The target is a bacterial DUF736 domain-containing protein.

Target sequence: MQPNIFKPTDEGYKGRIRLFGIDEIVTLVPAEPSDADKAPDFRVLLDDEHGPRVGAAWKDVGERAGDYVSLEIESPLFAGQTLRAHLFRTDDEGSAFRLSVSRHRVREDRT

Starting minibinder sequence: QPPSPEAEAKFFGYYFTMAEMIFEAVEKDIVDDKTLVRLLKIVQEAEEAGRLEAYERAYEEFKRVIEEAKKQ

Modelled complex:
């Protein structure tokens, strides 16, 4: 599996995270429906759809850049640190998404 | 044979800086989908080369692409 590339699945995404001494396969599956504001759209599972939950993900959109996925992983596997990342389309067909990791994500300020 | 801690820190610095610039450009509507793909390819090519000089050149091209996008 190509490092830091995610592929769409029937219901989500699957890919390999290879950064910071981490080399793990993760699978994004639909989260339980929720009325909560900012509820995640996906659960992030280790290995496959039966694996333990290690994070959450959200569908996002840039007005010019188009659709992307925001990803947060909080797990002892990452020494209790939050890995914040995005999945961005690498082609027009959406056949592959590249993991782009940032140190933190700042949304709009508090209100 | 393992890379020194100093070299590793420089790799991470370039990577994180470019990743943060990509998301800021997306969030602030600076880049379209075509430019985003271009930026991601610049990072990918630097990672495949695996050399600090490749990251340095990628970062300079990155800045140019972002600056041109801001003018449009």
């Amino acid at each position: 599996m190509q490092p830091n590339i995610f592929k769409p699945t029937d219901e989500g995404y699957k890919g390999r995270i290879r950064l910071f001494g981490i080399d793990e396969i993760v699978t994004l599956v639909p989260a339980e429906p929720s009325d909560a504001d900012k509820a995640p759209d996906f659960r992030v599972l280790l290995d496959d759809e039966h694996g333990p939950r290690v994070g959450a993900a959200w569908k996002d959109v840039g007005e010019r850049a188009g659709d992307y996925v925001s990803l947060e992983i909080e797990s002892p596997l990452f020494a209790g640190q939050t890995l914040r990342a995005h999945l961005f389309r690498t082609d027009d067909e959406g056949s592959a998404f590249r993991l782009s990791v940032s140190r933190h994500r700042v949304r709009e300020d508090r209100t | 044979q393992p890379p020194s801690p100093e070299a590793e820190a420089k790799f991470f610095g370039y990577y994180f800086t470019m990743a943060e610039m990509i998301f800021e450009a997306v969030e602030k509507d600076i880049v379209d989908d075509k430019t985003l793909v271009r930026l991601l390819k610049i990072v990918q090519e630097a990672e495949e080369a695996g050399r600090l000089e490749a990251y340095e050149r990628a970062y300079e091209e990155f800045k140019r692409v972002i600056e041109e996008a801001k003018k449009q």

Nothing here is measured in a laboratory: all structures and outcomes are computed predictions.

The first mutant changes the binder's glutamate 27 to isoleucine and aspartate 33 to phenylalanine. The pair is predicted to stabilize binding and is carried forward as the running best. In helix 1, Glu27 has no steady contact, and Ile27 only grazes target Tyr68. In helix 2, Asp33 lies against target Ala65 and near the like charge of target Asp92. Phe33 removes that charge, keeps the backbone hydrogen bond to target Arg64, and rests against target Arg89, Asp91 and Asp92. Less repulsion or more packing could explain the gain, though this mutant isolates neither substitution.

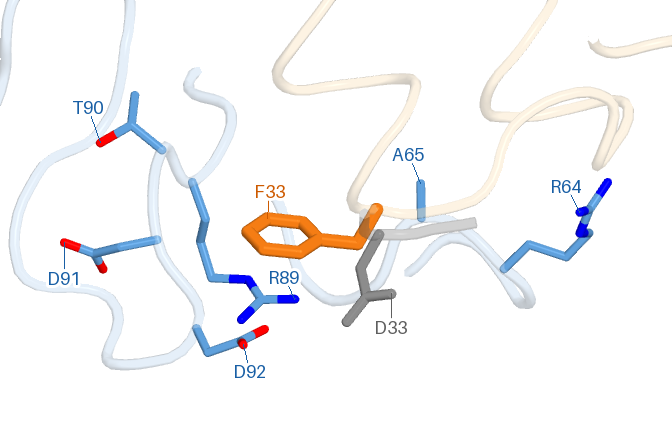
Aspartate 33 to phenylalanine, with the old side chain in gray, the new one in orange, and target residues including Arg64, Arg89 and Asp92 in blue. Only one of the repeated predictions is pictured each time, with dashes for its possible hydrogen bonds; a bond that most other predictions lack is treated as absent in the text.

Changing phenylalanine 33 to lysine and leucine 40 to arginine makes the predicted hold on the target far looser. In the running best, Leu40 in helix 2 lies against target Phe88 and Arg98. The mutant cannot be placed reliably, so its contacts are unknown. Both new positive charges would sit near target arginines, which may repel them.

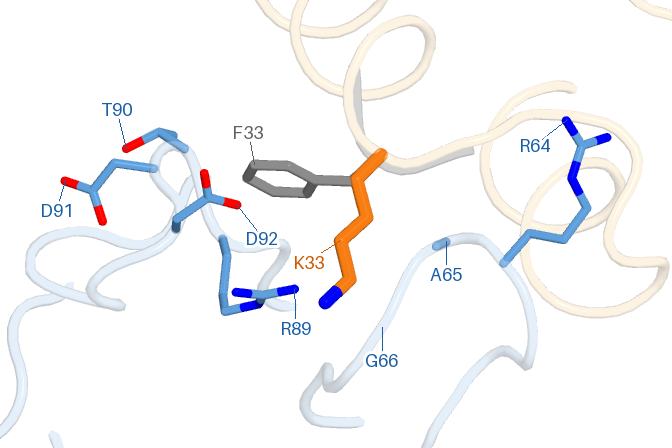
Phenylalanine 33 to lysine, laid onto the earlier pose beside target Arg64, Arg89, Asp91 and Asp92.

By the model's reckoning, the mutant combining phenylalanine 23 to serine with aspartate 32 to histidine is a far weaker binder than the running best. Phe23 in helix 1 contacts target Tyr68, His86 and Val106, while Asp32 in the binder's loop brushes target Arg64 and Ala65. Neither replacement keeps a steady contact, the binder shifts, and its Phe16 leaves target Ser102. Loss of the large nonpolar side chain is a plausible cause, but His32 may contribute.

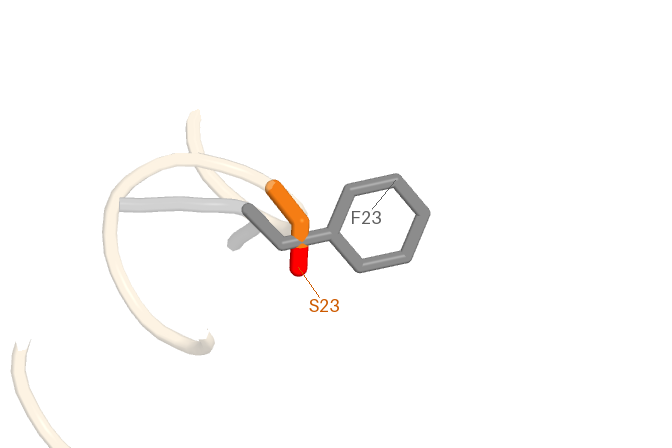
Phenylalanine 23 to serine, with the old binder laid onto the new pose and no target residue close enough to draw.

Two loop substitutions, isoleucine 30 to asparagine and valine 31 to alanine, are predicted to destabilize binding severely. Asn30 keeps the backbone hydrogen bond to target Arg64, adds packing against it and target Glu63, and hydrogen-bonds to Glu63. Position 31 stays in marginal contact. Elsewhere, binder Ile27 replaces Phe23 against target Tyr68, and binder Asp29 loses its backbone bond to Arg64. The original nonpolar pair may hold the loop in a shape that matters more than the added contacts.

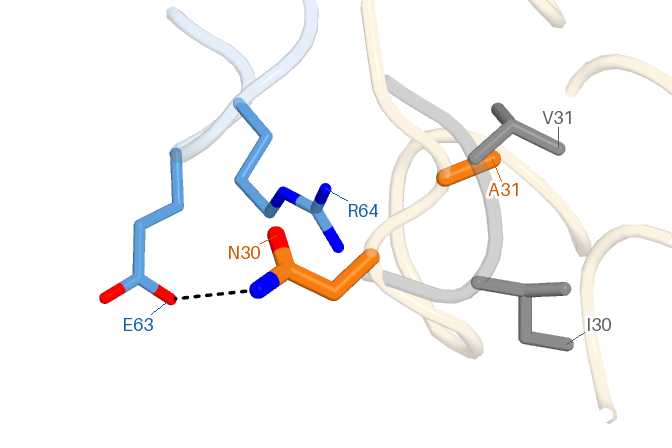
Isoleucine 30 to asparagine and valine 31 to alanine, beside target Glu63 and Arg64.

Returning isoleucine 27 to glutamate leaves the modelled hold neither tighter nor looser. The faint contact with target Tyr68 disappears, while binder Glu20 gains packing against target Ser102 and a hydrogen bond to the backbone of target Arg103. This points to position 33 as the source of the first mutant's gain. The running best keeps Ile27.

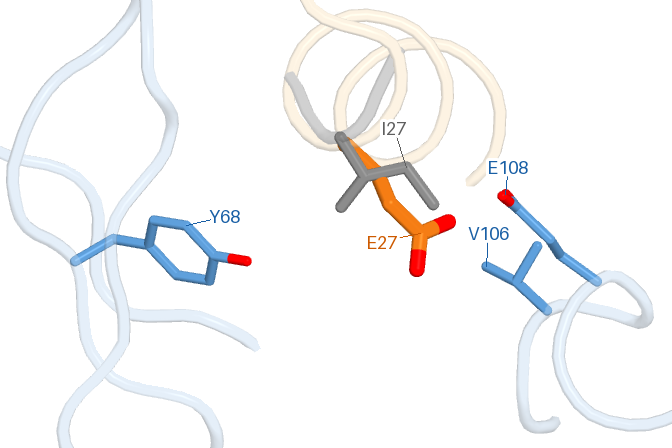
Isoleucine 27 to glutamate, near target Tyr68, Val106 and Glu108.

The phenylalanine 12 to valine mutant is predicted to bind about as well as the running best and is not adopted. Both side chains reach from helix 1 to target Phe20, suggesting that this nonpolar contact does not require an aromatic ring from the binder.

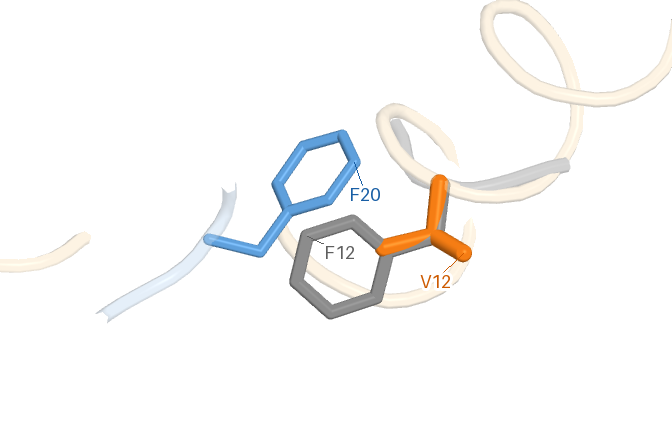
Phenylalanine 12 to valine, next to target Phe20.

Alanine 19 to lysine, also in helix 1, is computed to be strongly destabilizing for binding. Ala19 scarcely reaches target Ser100 and Val101, whereas Lys19 presses against both. Binder Tyr15 loses its hydrogen bond to the Val101 backbone, and binder Phe16 loses contact with target Ser102. The long, charged side chain appears to crowd a spot where the helix runs close to the target strand.

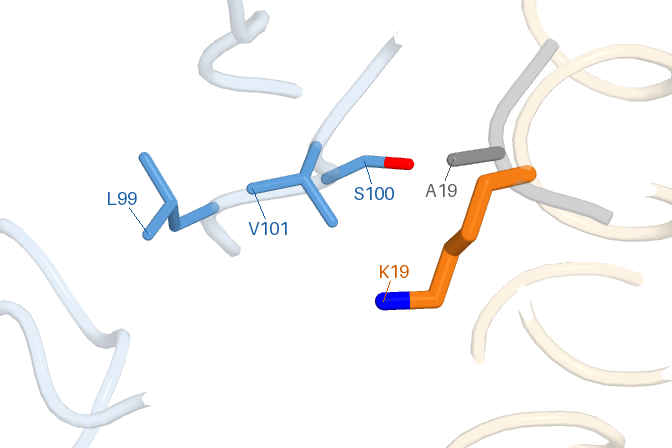
Alanine 19 to lysine, facing target Leu99, Ser100 and Val101.

With valine 37 to leucine in helix 2, the predicted hold is essentially unchanged. Either residue rests on target Thr90, so the extra carbon seems to fit without adding anything useful. Val37 stays.

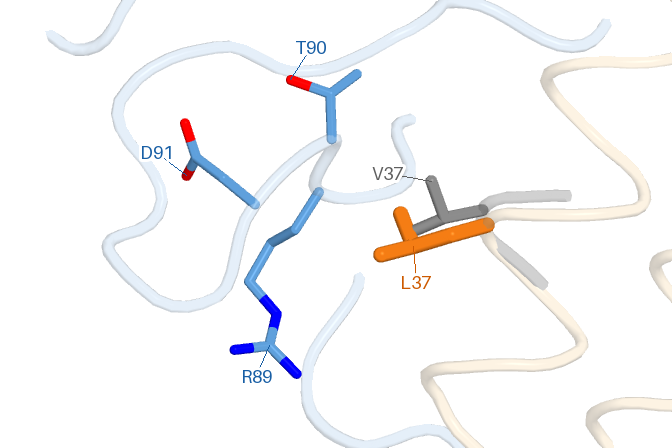
Valine 37 to leucine, beside target Arg89, Thr90 and Asp91.

The model rates the combination of phenylalanine 12 to methionine and valine 31 to arginine a far weaker binder than the running best. It finds no dependable arrangement for the complex. Val31 ordinarily skims target Arg64 and Ala65, so an arginine there could meet a like charge or distort the loop. The tolerance of position 12 for valine makes Arg31 the likelier cause, without proving it.

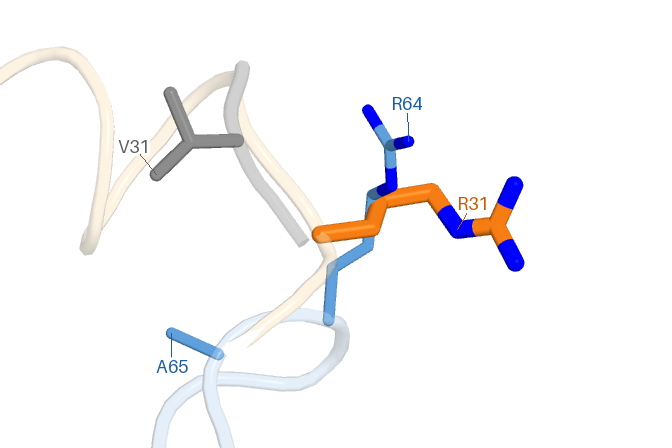
Valine 31 to arginine, laid onto the earlier pose near target Arg64 and Ala65.

Glutamate 20 to serine in helix 1 is predicted to destabilize binding greatly. In the running best, Glu20 makes only glancing contact with target Ser102 and His104, yet the mutant has no reliable placement. Those contacts do not explain so large a loss. Serine favors helices less than glutamate does, and it cannot form the salt bridge to target Arg103 seen in the starting design; either could matter.

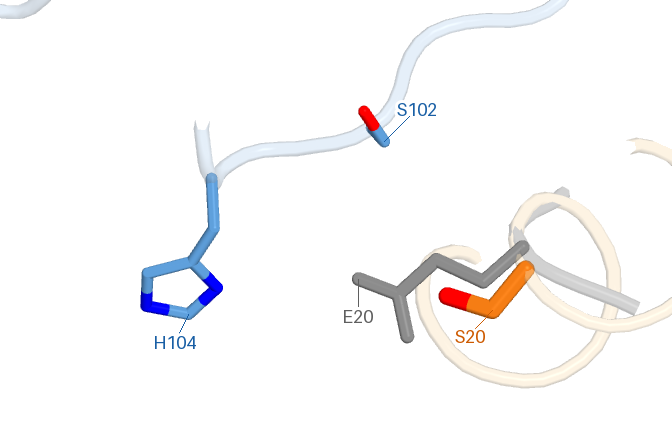
Glutamate 20 to serine, laid onto the earlier pose near target Ser102 and His104.

Changing phenylalanine 23 to leucine and phenylalanine 33 to asparagine neither tightens nor loosens the computed hold appreciably, and the pair is not kept. Leu23 retains target His86 but gives up Tyr68 and Val106. Asn33 keeps the backbone bond to target Arg64 and trades the ring's packing for a hydrogen bond to the backbone of target Ala65. Unless the two effects offset each other, neither position needs an aromatic ring.

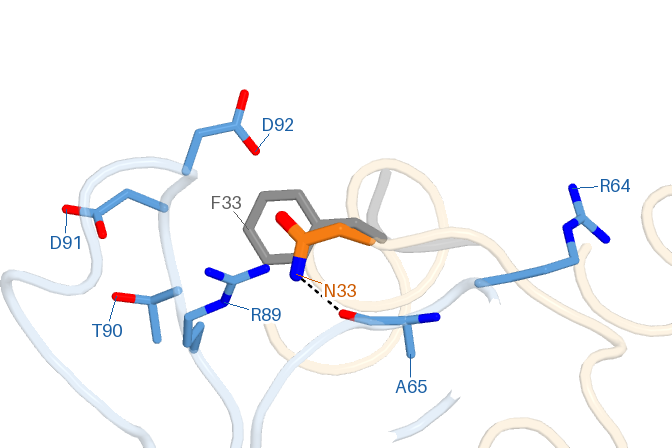
Phenylalanine 33 to asparagine, among target Arg64, Ala65, Arg89 and Asp92.

A mutant with leucine 36 to tyrosine and leucine 40 to valine is expected to bind far more weakly than the running best. Both leucines reach from helix 2 to target Phe88. Tyr36 contacts target Phe88 and Arg89 and hydrogen-bonds to their backbone, while the shorter Val40 keeps only target Arg98. Binder Phe23 gains contact with Phe88, but binder Val37 leaves target Thr90. The new hydrogen bonds apparently cannot make up for a poorer fit along helix 2.

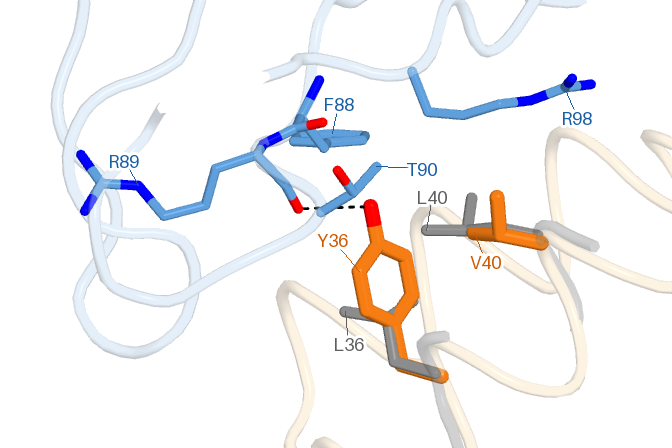
Leucine 36 to tyrosine and leucine 40 to valine, with the old binder laid onto the new pose beside target Phe88, Arg89, Thr90 and Arg98.

Aspartate 32 to methionine, together with glutamine 44 to tryptophan, is modelled as highly destabilizing for binding. Asp32 lies lightly against target Arg64 and Ala65, and Gln44 in helix 2 contacts target Arg98. The mutant's position on the target is uncertain. Each substitution puts a larger, less polar side chain beside an arginine, which may be a poor match, but their effects cannot be separated.

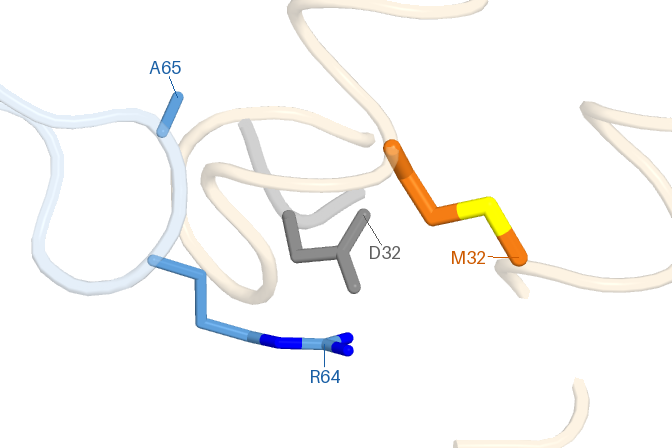
Aspartate 32 to methionine, laid onto the earlier pose near target Arg64 and Ala65.

Changing tyrosine 15 to glutamate and leucine 36 to isoleucine loosens the predicted hold. Tyr15 in helix 1 covers target Leu19, Phe20 and Val101 and hydrogen-bonds to the Val101 backbone, whereas Glu15 hardly reaches them. Ile36 keeps target Phe88 and adds target Ala65. Binder Ala19 gains contact with target Ser102, but binder Asp29 and Phe33 lose their backbone bonds to target Arg64. A carboxylate probably suits the nonpolar patch poorly, although the isoleucine may share responsibility.

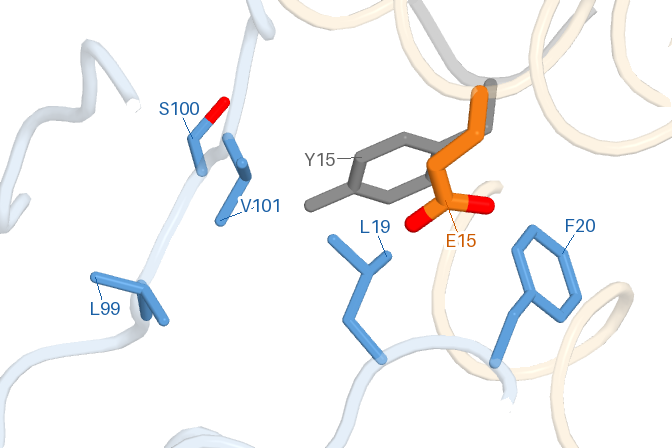
Tyrosine 15 to glutamate, facing target Leu19, Phe20 and Val101.

By the model's estimate, isoleucine 22 to proline with aspartate 32 to leucine gives a far weaker binder than the running best. Ile22 normally contacts target Phe88, and no trustworthy complex emerges for the mutant. Proline lacks the backbone amide hydrogen that a helix uses and may disrupt helix 1, while Leu32 removes a negative charge near target Arg64.

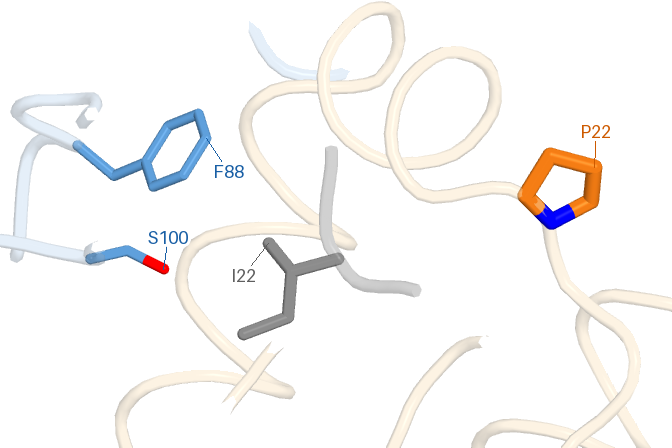
Isoleucine 22 to proline, laid onto the earlier pose beside target Phe88 and Ser100.

Glutamate 8 to leucine and phenylalanine 12 to methionine, both in helix 1, are together predicted to stabilize binding, and both join the running best. Glu8 has no steady contact, but Leu8 settles against target Phe20, which Met12 contacts just as Phe12 does. Wider nonpolar cover of that ring is a reasonable explanation, though neither substitution is tested alone. The tolerance for Met12 here also strengthens the suspicion against Arg31 in the earlier pairing.

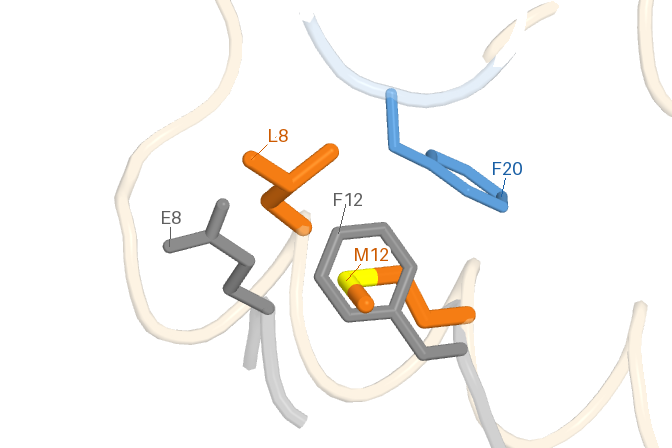
Glutamate 8 to leucine and phenylalanine 12 to methionine, beside target Phe20.

With phenylalanine 16 to aspartate and glutamate 20 to phenylalanine, the modelled hold becomes far looser. In the running best, Phe16 spans target Leu19, Phe20, Val101, Ser102 and Arg103, and binder Glu20 forms a salt bridge with Arg103. The mutant cannot be positioned with confidence. It would put a charge into a largely nonpolar site and remove the salt bridge, and either could be costly.

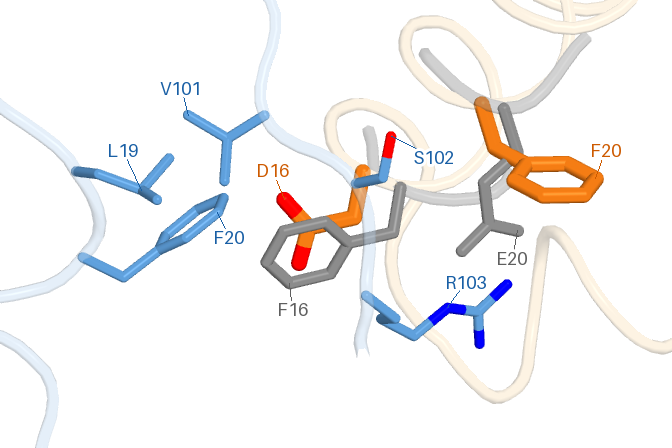
Phenylalanine 16 to aspartate and glutamate 20 to phenylalanine, laid onto the earlier pose near target Leu19, Phe20, Val101 and Arg103.

The phenylalanine 11 to methionine mutant is predicted to bind more strongly than the running best and replaces it. Both side chains, in helix 1, only brush target Phe20. A hydrogen bond appears elsewhere, between binder Glu47 and target Asn4, but the contacts at position 11 do not explain the gain.

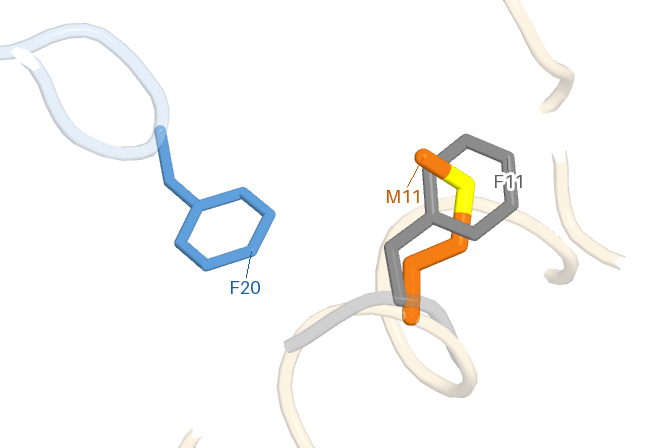
Phenylalanine 11 to methionine, near target Phe20.

Phenylalanine 33 to glutamine is computed to be neutral for binding, so Phe33 stays. Gln33 preserves the backbone bond to target Arg64 and exchanges packing against target Arg89, Asp91 and Asp92 for a hydrogen bond to the Arg89 backbone. Alongside the asparagine result, this suggests that the benefit at position 33 comes mainly from removing aspartate's charge.

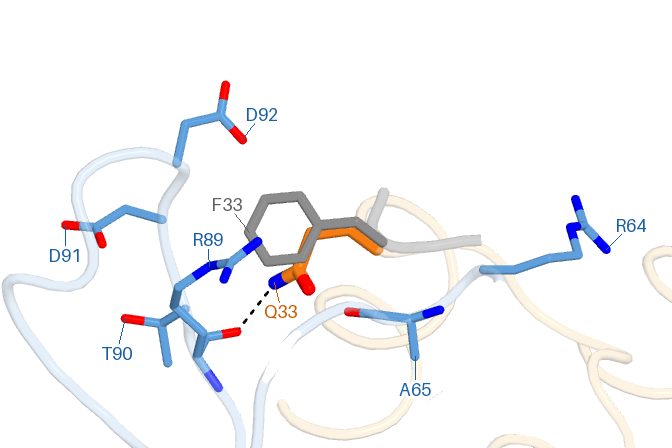
Phenylalanine 33 to glutamine, among target Arg64, Arg89, Asp91 and Asp92.

The best design overall is the phenylalanine 11 to methionine mutant, which also carries glutamate 8 to leucine, phenylalanine 12 to methionine, glutamate 27 to isoleucine and aspartate 33 to phenylalanine. It is predicted to bind far better than the starting design, with a confidently modelled interface.

Final sequence: QPPSPEALAKMMGYYFTMAEMIFEAVIKDIVDFKTLVRLLKIVQEAEEAGRLEAYERAYEEFKRVIEEAKKQ

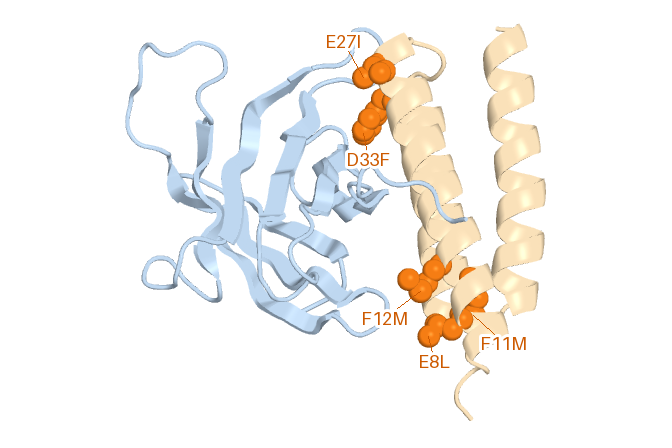
The whole final complex, with the target in pale blue, the binder in pale orange, and side chains that differ from the start as orange spheres.

The predictions favor a binder whose first helix covers target Leu19, Phe20 and Val101 with Tyr15 and Phe16, supported by nonpolar side chains at positions 8 and 12 and methionine at 11. On the same helix, they favor a small residue at 19 and glutamate at 20. Binder Ile22, Val26, Leu36 and Leu40 form a second nonpolar cluster around target Phe88, with phenylalanine or apparently leucine at 23 against target His86.

In the binder's loop, the favored designs keep Ile30, Val31 and Asp32, and target Arg64 is held by backbone hydrogen bonds from positions 29, 30 and 33. Position 33 does best uncharged, and 37 accepts valine or leucine. Binder Gln44 and Glu47 offer target Arg98 a polar contact and a salt bridge. The predictions argue directly against lysine at 19 and serine at 20. With less certainty, because the substitutions come in pairs, they also disfavor charges in the nonpolar clusters, positive residues beside target arginines, proline within helix 1, and hydrogen bonds gained at the expense of existing packing.